# Mutating a minibinder against a coral death domain protein

The target is the death domain-containing protein of Stylophora pistillata.

Target sequence: MKDSLAYRGDDQEHANFYANQQPVTSGSGKPQFKQGTPSDDELEHLASNLGDAWKTLGRRLRIKDPKLEEIRQSNEVLSEKGYQMLRHWKGVKGSDATYQILGQALQHVLVNLRELAEEFCYEQQ

Starting binder: MPRYTREEAEAMLRELIEDARETGEDLRENFEEFLAILAGQNQEAYEAARALFERALAEFEAEQS

This is the structural model for those sequences.
Amino acid sequence: MKDSLAYRGDDQEHANFYANQQPVTSGSGKPQFKQGTPSDDELEHLASNLGDAWKTLGRRLRIKDPKLEEIRQSNEVLSEKGYQMLRHWKGVKGSDATYQILGQALQHVLVNLRELAEEFCYEQQ
Amino acid sequence: MPRYTREEAEAMLRELIEDARETGEDLRENFEEFLAILAGQNQEAYEAARALFERALAEFEAEQS
Repeated sequence: MKDSLAYRGDDQEHANFYANQQPVTSGSGKPQFKQGTPSDDELEHLASNLGDAWKTLGRRLRIKDPKLEEIRQSNEVLSEKGYQMLRHWKGVKGSDATYQILGQALQHVLVNLRELAEEFCYEQQ
Repeated sequence: MPRYTREEAEAMLRELIEDARETGEDLRENFEEFLAILAGQNQEAYEAARALFERALAEFEAEQS
């Protein structure tokens, strides 16, 4: 019911887990996330590659299950489900819908789409 | 797929609990999927995560009531 308290900074499990796999900025040769937020065109292209992982990715992007079910029911085409989920995420998070957050979600163990994260979310070095 | 130690599996369980609180997603469904991954990687991590899940689920449900 009341879920806002779970994210007060007392609990940094998400940050700690992802920090083990995510480099910070440094010299050349180390991967860095792109800065800013993905364009709608990038999200559409990503969605065309998500397949059945779109709902699990949405959960990692903090979209609530009733919204994910609404998206599932409202769209017949699988890639469109993914696109509408990503558009919802971007709309809700605004400037916080960053490549870093997206890339970390793509690399979550339940999503396991590291190649997509590397393609869409990291700077080309 | 990353190989999970016992400690990492426990950390992931805590993340899944927080995700369920925030999103309303099915904690049991997600955890059973994660357990299946651990069973293919590390039996000790699997057993520790399963034991912790039973305790954590009881605590999660008490907080929701």

All structures and binding outcomes here are computational predictions, not experimental measurements.

## Trial 1

Problem: The starting design, our first parent, has no reliably modelled position on the target. Is changing Y to K at position 4, in a binder loop, beneficial, detrimental or neutral?

Solution: Detrimental, by prediction. The variant cannot be placed reliably either, so no contacts explain the drop. The parent stays.

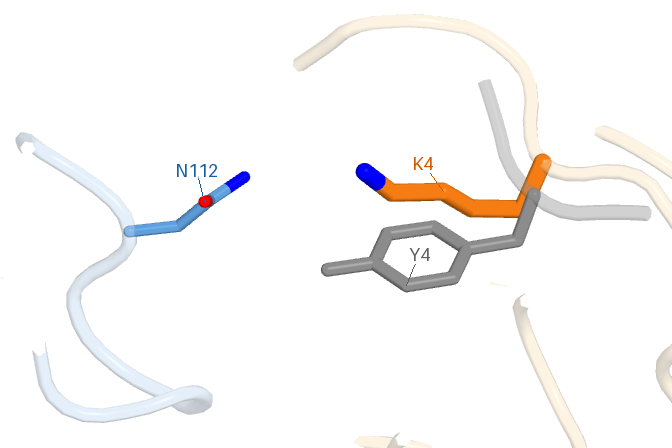
Y to K at position 4 near target N112, with the old binder overlaid on the new pose (old side chain gray, new orange, target blue). The close-ups each come from a single predicted structure, whose polar contacts are dashed; the discussion ignores those that don't recur across predictions.

## Trial 2

Problem: Suppose the still unplaced binder gets T to L at position 23, in helix 1, and E to A at loop position 25. What happens to binding?

Solution: Predicted binding increases, and this becomes the parent. L23 packs against target R59, R62 and K64 and forms a backbone hydrogen bond with target D65, while A25 grazes R59 and D65. Leucine probably suits the long hydrocarbon stems of those basic residues, though the two mutations cannot be credited separately.

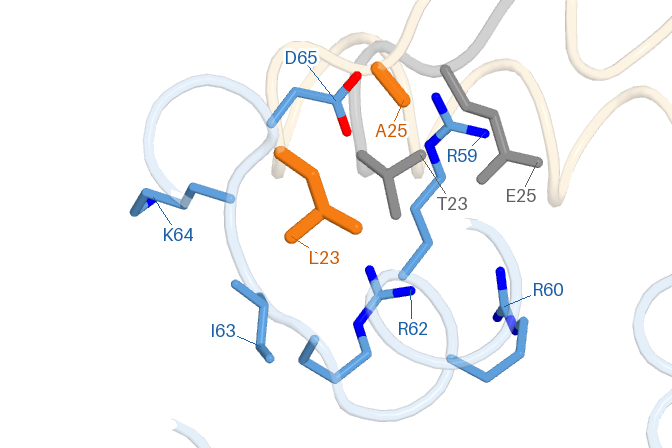
T to L at position 23 and E to A at position 25, with target R59, R60 and R62 through D65.

## Trial 3

Problem: Binder L16, in helix 1, only brushes target L110. Does L to F at position 16 make the binder less sticky?

Solution: No, it is predicted to be stickier, and F16 is kept. The binder shifts, F16 rests against L110, and binder M12 gains contact with target F17. The larger ring likely reaches hydrophobic surface that leucine could barely cover.

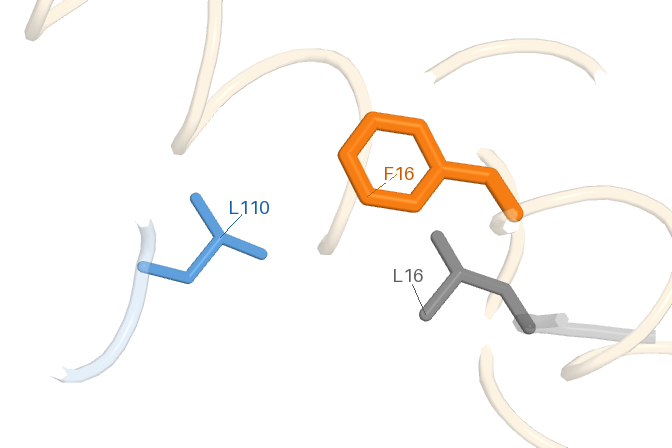
L to F at position 16, beside target L110.

## Trial 4

Problem: Binder E22, in helix 1, forms a salt bridge with target R62, and loop residue D26 grazes target R59 and D65. Do E to N at position 22 and D to E at position 26 render the binder less effective?

Solution: Yes, far less effective in the prediction, so both are discarded. No dependable binding position remains. Losing the charge that pairs with R62 is a plausible cause, but E26 may contribute.

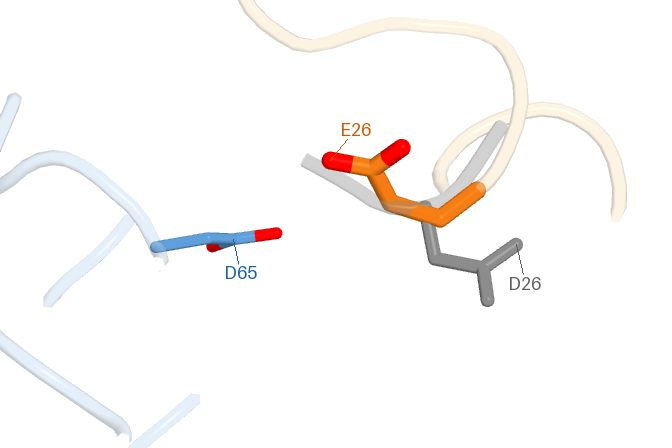
D to E at position 26, near target D65.

## Trial 5

Problem: Binder E22 pairs with target R62, and A25 lightly touches target R59 and D65. Choose one label for E to D at position 22 with A to R at position 25: beneficial, detrimental or neutral.

Solution: The predicted effect is detrimental, and the parent stands. D22 keeps the salt bridge, but R25 lies against R59 and D65, putting two positive charges together. The binder moves, and its E29 and N30 lose their bonds to R59. Crowding and repulsion at position 25 are the likelier culprits.

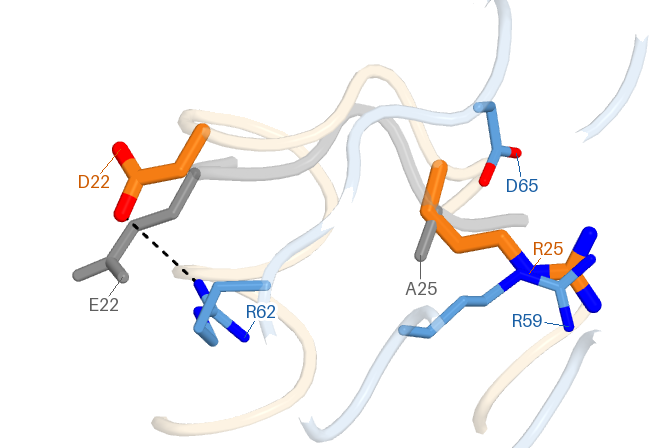
A to R at position 25 and E to D at position 22, with target R59, R62 and D65.

## Trial 6

Problem: In helix 1, binder M12 packs against target F17 and V109, and L23 against target R59, R62 and K64. What happens to binding with M to H at position 12 and L to T at position 23?

Solution: Predicted binding falls sharply, and neither mutation is kept. The complex becomes uncertain. Restoring the short, polar threonine probably weakens the packing at 23, although this pair alone cannot assign blame.

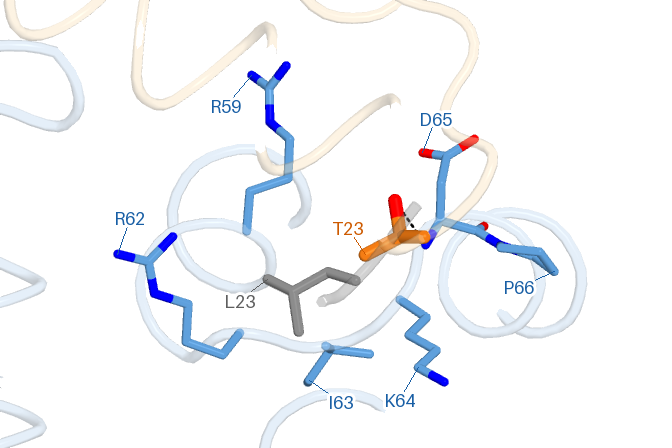
L to T at position 23, with target R59 and R62 through P66.

## Trial 7

Problem: Binder I17, in helix 1, has no lasting target contact. With I to T at position 17, does the binder become less sticky?

Solution: Yes, it is modelled as less sticky, so I17 stays. T17 makes no lasting contact either, yet the binder shifts. Contacts do not explain the loss; isoleucine may support the binder's own fold.

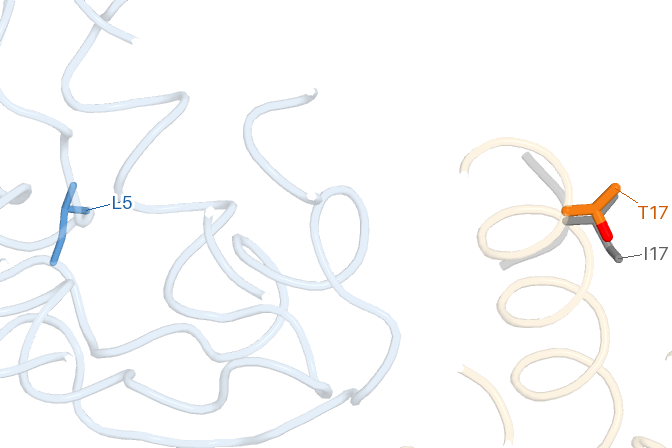
I to T at position 17, with target L5.

## Trial 8

Problem: Binder E22 bridges to target R62, while D26 skims target R59 and D65. Do E to K at position 22 and D to L at position 26 make the binder less effective?

Solution: Yes, predicted binding is much weaker, and the parent is retained. The variant has no trustworthy placement. Lysine would replace attraction to R62 with repulsion, though position 26 again changes too.

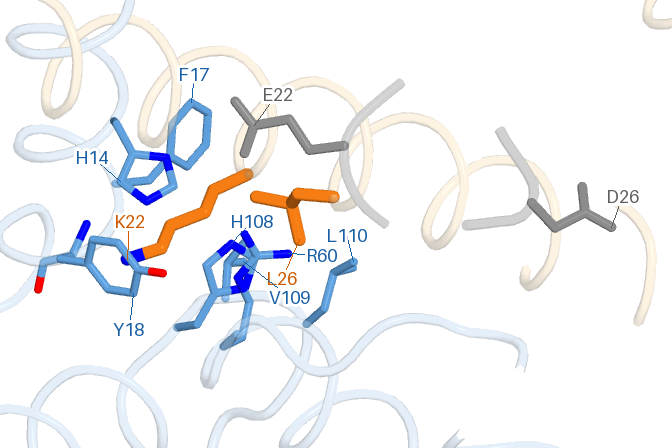
E to K at position 22 and D to L at position 26, overlaid on the parent's pose, with target H14, F17, Y18, R60 and H108 through L110.

## Trial 9

Problem: Binder L23 lies against target R59, R62 and K64. Is L to Y at position 23 beneficial, detrimental or neutral?

Solution: Detrimental, as computed, so L23 remains. Y23 keeps R62, K64 and the backbone bond to target D65 but loses R59. The ring seems to fit poorly and displace the binder: its I37 gains target V109, but its M12, E15 and E22 lose target F17, H108 and R62, respectively.

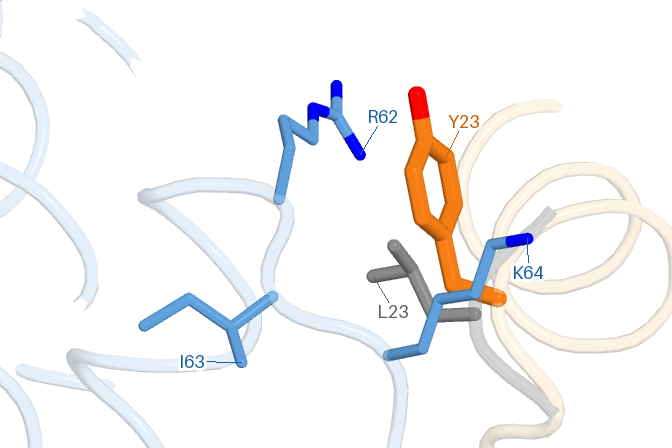
L to Y at position 23, with the old binder overlaid on the new pose, beside target R62, I63 and K64.

## Trial 10

Problem: Neither binder M1, in a loop, nor F60, in helix 3, steadily touches the target. What happens to binding with M to V at position 1 and F to Y at position 60?

Solution: Binding is predicted to decrease, and both are dropped. The new residues also stay clear of the target, leaving the decline unexplained by contacts.

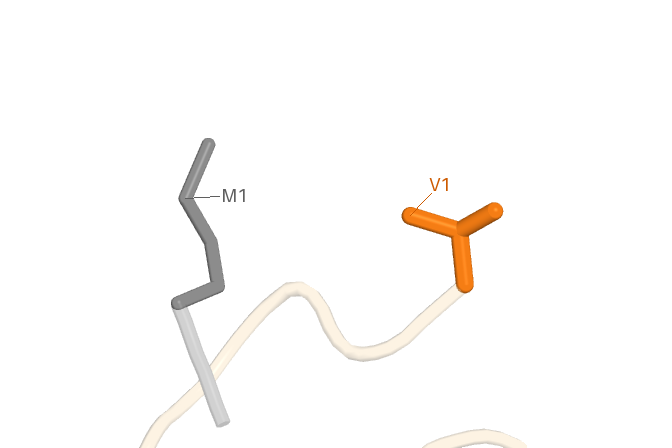
M to V at position 1, with the old binder overlaid on the new pose and no target residue close enough to draw.

## Trial 11

Problem: Binder M12 contacts target F17 and V109, and E18, also in helix 1, sits near the like-charged target D10. Do M to H at position 12 and E to Q at position 18 make the binder less sticky?

Solution: No, it is computed to be stickier, and this is the new parent. H12 keeps only V109, and Q18 brushes target R62. As the binder shifts, its N30 gains target L110 and its F34 loses it. Relief of repulsion from D10 may help, though neither mutation is isolated. H12 appears tolerable, which points to T23 as the trouble in trial 6.

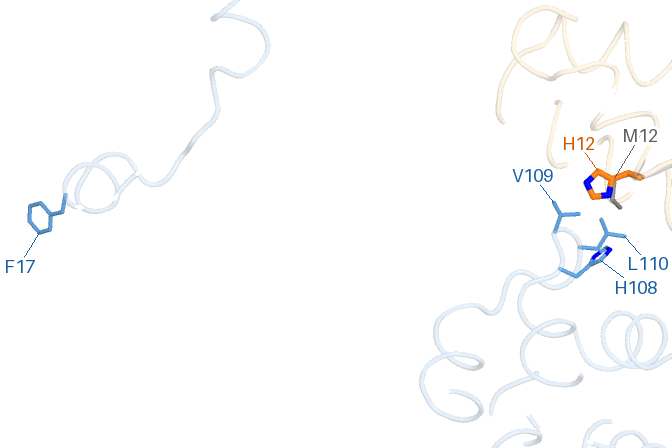
M to H at position 12, with target F17, H108, V109 and L110.

## Trial 12

Problem: Binder E15, in helix 1, packs against target R60 and H108, with a salt bridge to the first and a hydrogen bond to the second. L23 contacts target R59, R62 and K64. Do E to Q at position 15 and L to Y at position 23 render the binder less effective?

Solution: Yes, far less by prediction, and the parent holds. The model finds no reliable arrangement. Y23 was already unfavorable alone, and removing the charge facing R60 probably compounds it.

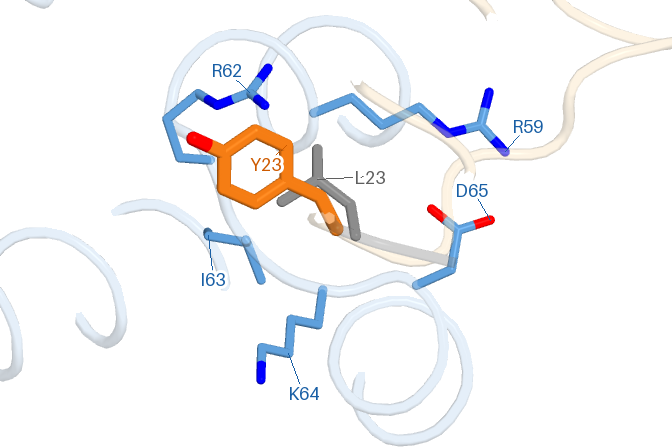
L to Y at position 23, overlaid on the parent's pose, with target R59 and R62 through D65.

## Trial 13

Problem: Binder L23 packs against target R59, R62 and K64, while F53, in helix 3, has no stable target contact. Which label fits L to T at position 23 with F to M at position 53: beneficial, detrimental or neutral?

Solution: Strongly detrimental in the model; neither carries forward. Like tyrosine, T23 keeps its backbone bond but misses R59. Binder F16 replaces E15 in packing against target H108. The lost R59 contact likely matters, though M53, still off the interface, could disturb the fold.

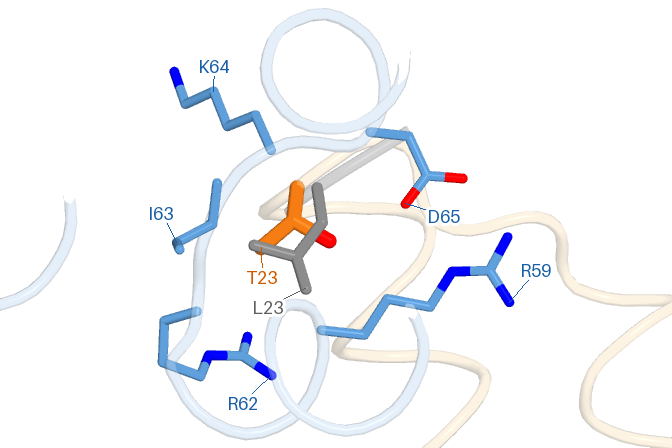
L to T at position 23, with target R59 and R62 through D65.

## Trial 14

Problem: Binder A25 grazes target R59 and D65, and I37, in helix 2, packs against target V109. What happens to binding with A to F at position 25 and I to V at position 37?

Solution: Predicted binding drops steeply, so the parent stays. F25 presses against R59 and D65, and the shorter V37 loses V109. The binder moves: its F34 regains target L110, but E15 stops packing against target R60 and H108, and E29 loses its R59 salt bridge. Added bulk at 25 and lost reach at 37 may both hurt.

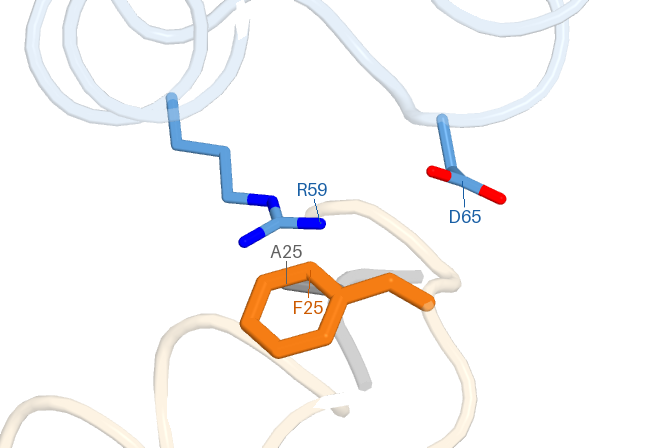
A to F at position 25, beside target R59 and D65.

## Trial 15

Problem: Binder A25 makes only slight contact with target R59 and D65. Does A to K at position 25 leave the binder less sticky?

Solution: Yes, it is expected to be much less sticky, and A25 stays. The binder can no longer be placed with confidence. Together with arginine and phenylalanine, this suggests little room here, and positive charge beside R59 probably adds a penalty.

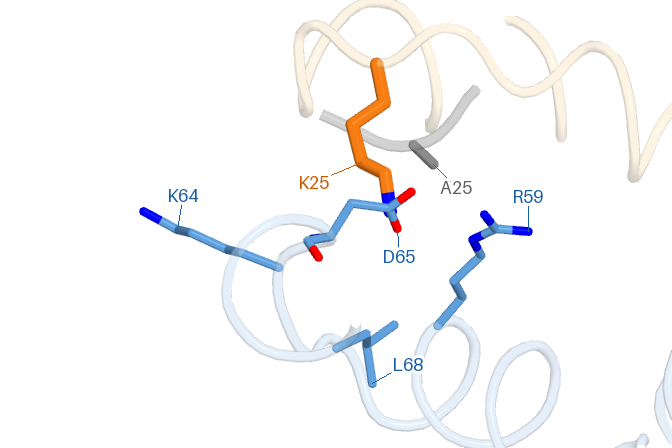
A to K at position 25, overlaid on the parent's pose, with target R59, K64, D65 and L68.

## Trial 16

Problem: Binder E33, in helix 2, brushes target T56 and L110. Does E to Q at position 33 render the binder less effective?

Solution: No, it is predicted to be about equally effective, and the parent is unchanged. Despite a shift, Q33 makes the same light contacts. With no salt bridge to lose, this charge seems dispensable.

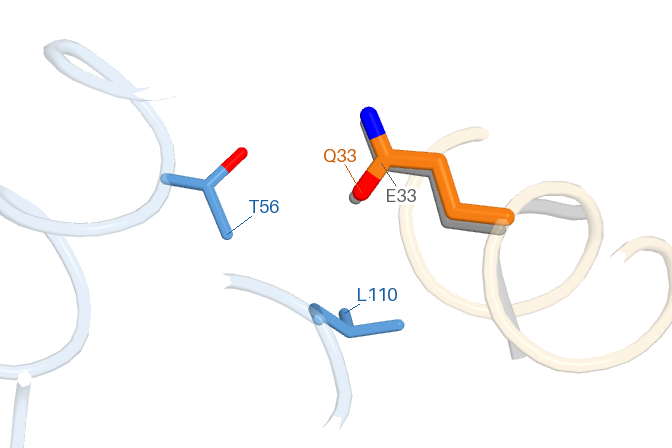
E to Q at position 33, near target T56 and L110.

## Trial 17

Problem: Binder E15 bonds to target R60 and H108, and E29, in helix 2, pairs with target R59. Is E to R at position 15 with E to N at position 29 beneficial, detrimental or neutral?

Solution: The prediction is severely detrimental, and both are rejected. No credible docking survives. The likely reason is that two salt bridges go at once, while R15 would repel R60.

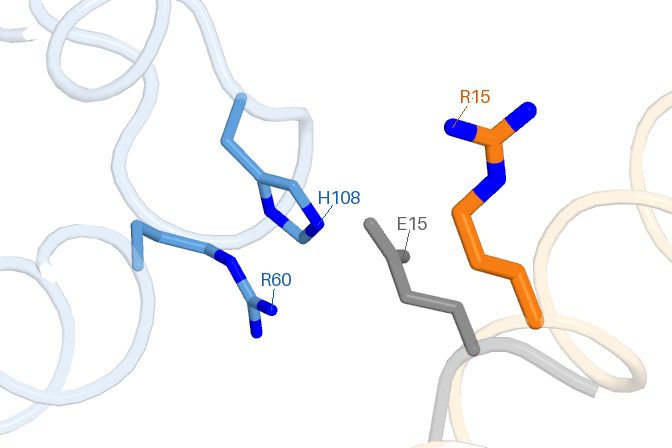
E to R at position 15, overlaid on the parent's pose, with target R60 and H108.

## Trial 18

Problem: Binder N30, in helix 2, hydrogen-bonds to target R59 and packs against target L110. What happens to binding with N to I at position 30?

Solution: Computed binding increases, and I30 is adopted. It packs against R59, and the binder shifts so that its F34 and I37 reach L110. This hydrophobic packing apparently outweighs both the lost hydrogen bond and binder E29's new proximity to the like-charged target D65.

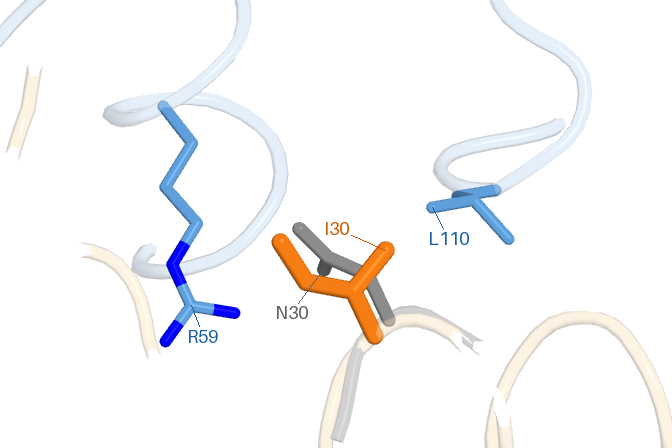
N to I at position 30, with target R59 and L110.

## What this target wants

The best design comes from trial 18 and carries H12, F16, Q18, L23, A25 and I30. Its predicted binding is far better than the start's, with a confidently modelled interface.

Final binder: MPRYTREEAEAHLREFIQDARELGADLREIFEEFLAILAGQNQEAYEAARALFERALAEFEAEQS

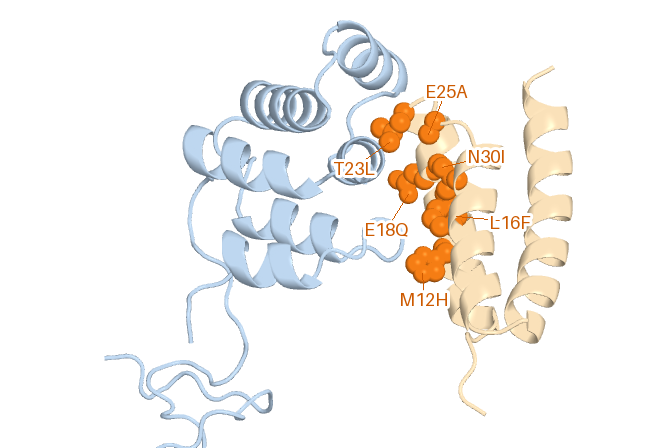
The final complex, with the target pale blue, the binder pale orange and side chains that differ from the start as orange spheres.

The predictions favor acidic binder residues facing the target's arginines: E15 with R60 (and H108), E22 with R62, and E29 with R59. Binder D19, never mutated, bridges R60 and R62. Charges at 15, 22 and 29 were removed only in paired mutations, so their individual worth is inferred.

They also favor nonpolar packing in two places. Binder L23 lies along target R59, R62 and K64 and bonds to the D65 backbone, with I30 and a small A25 also against R59. Binder F16, F34 and I37, joined by H12, cover the target's hydrophobic V109 and L110.

The models disfavor neutral or positive replacements for the bridging glutamates, threonine or tyrosine at 23, and bulky or basic residues at 25. Positions without steady target contact, such as 17, can still lower predicted binding when changed.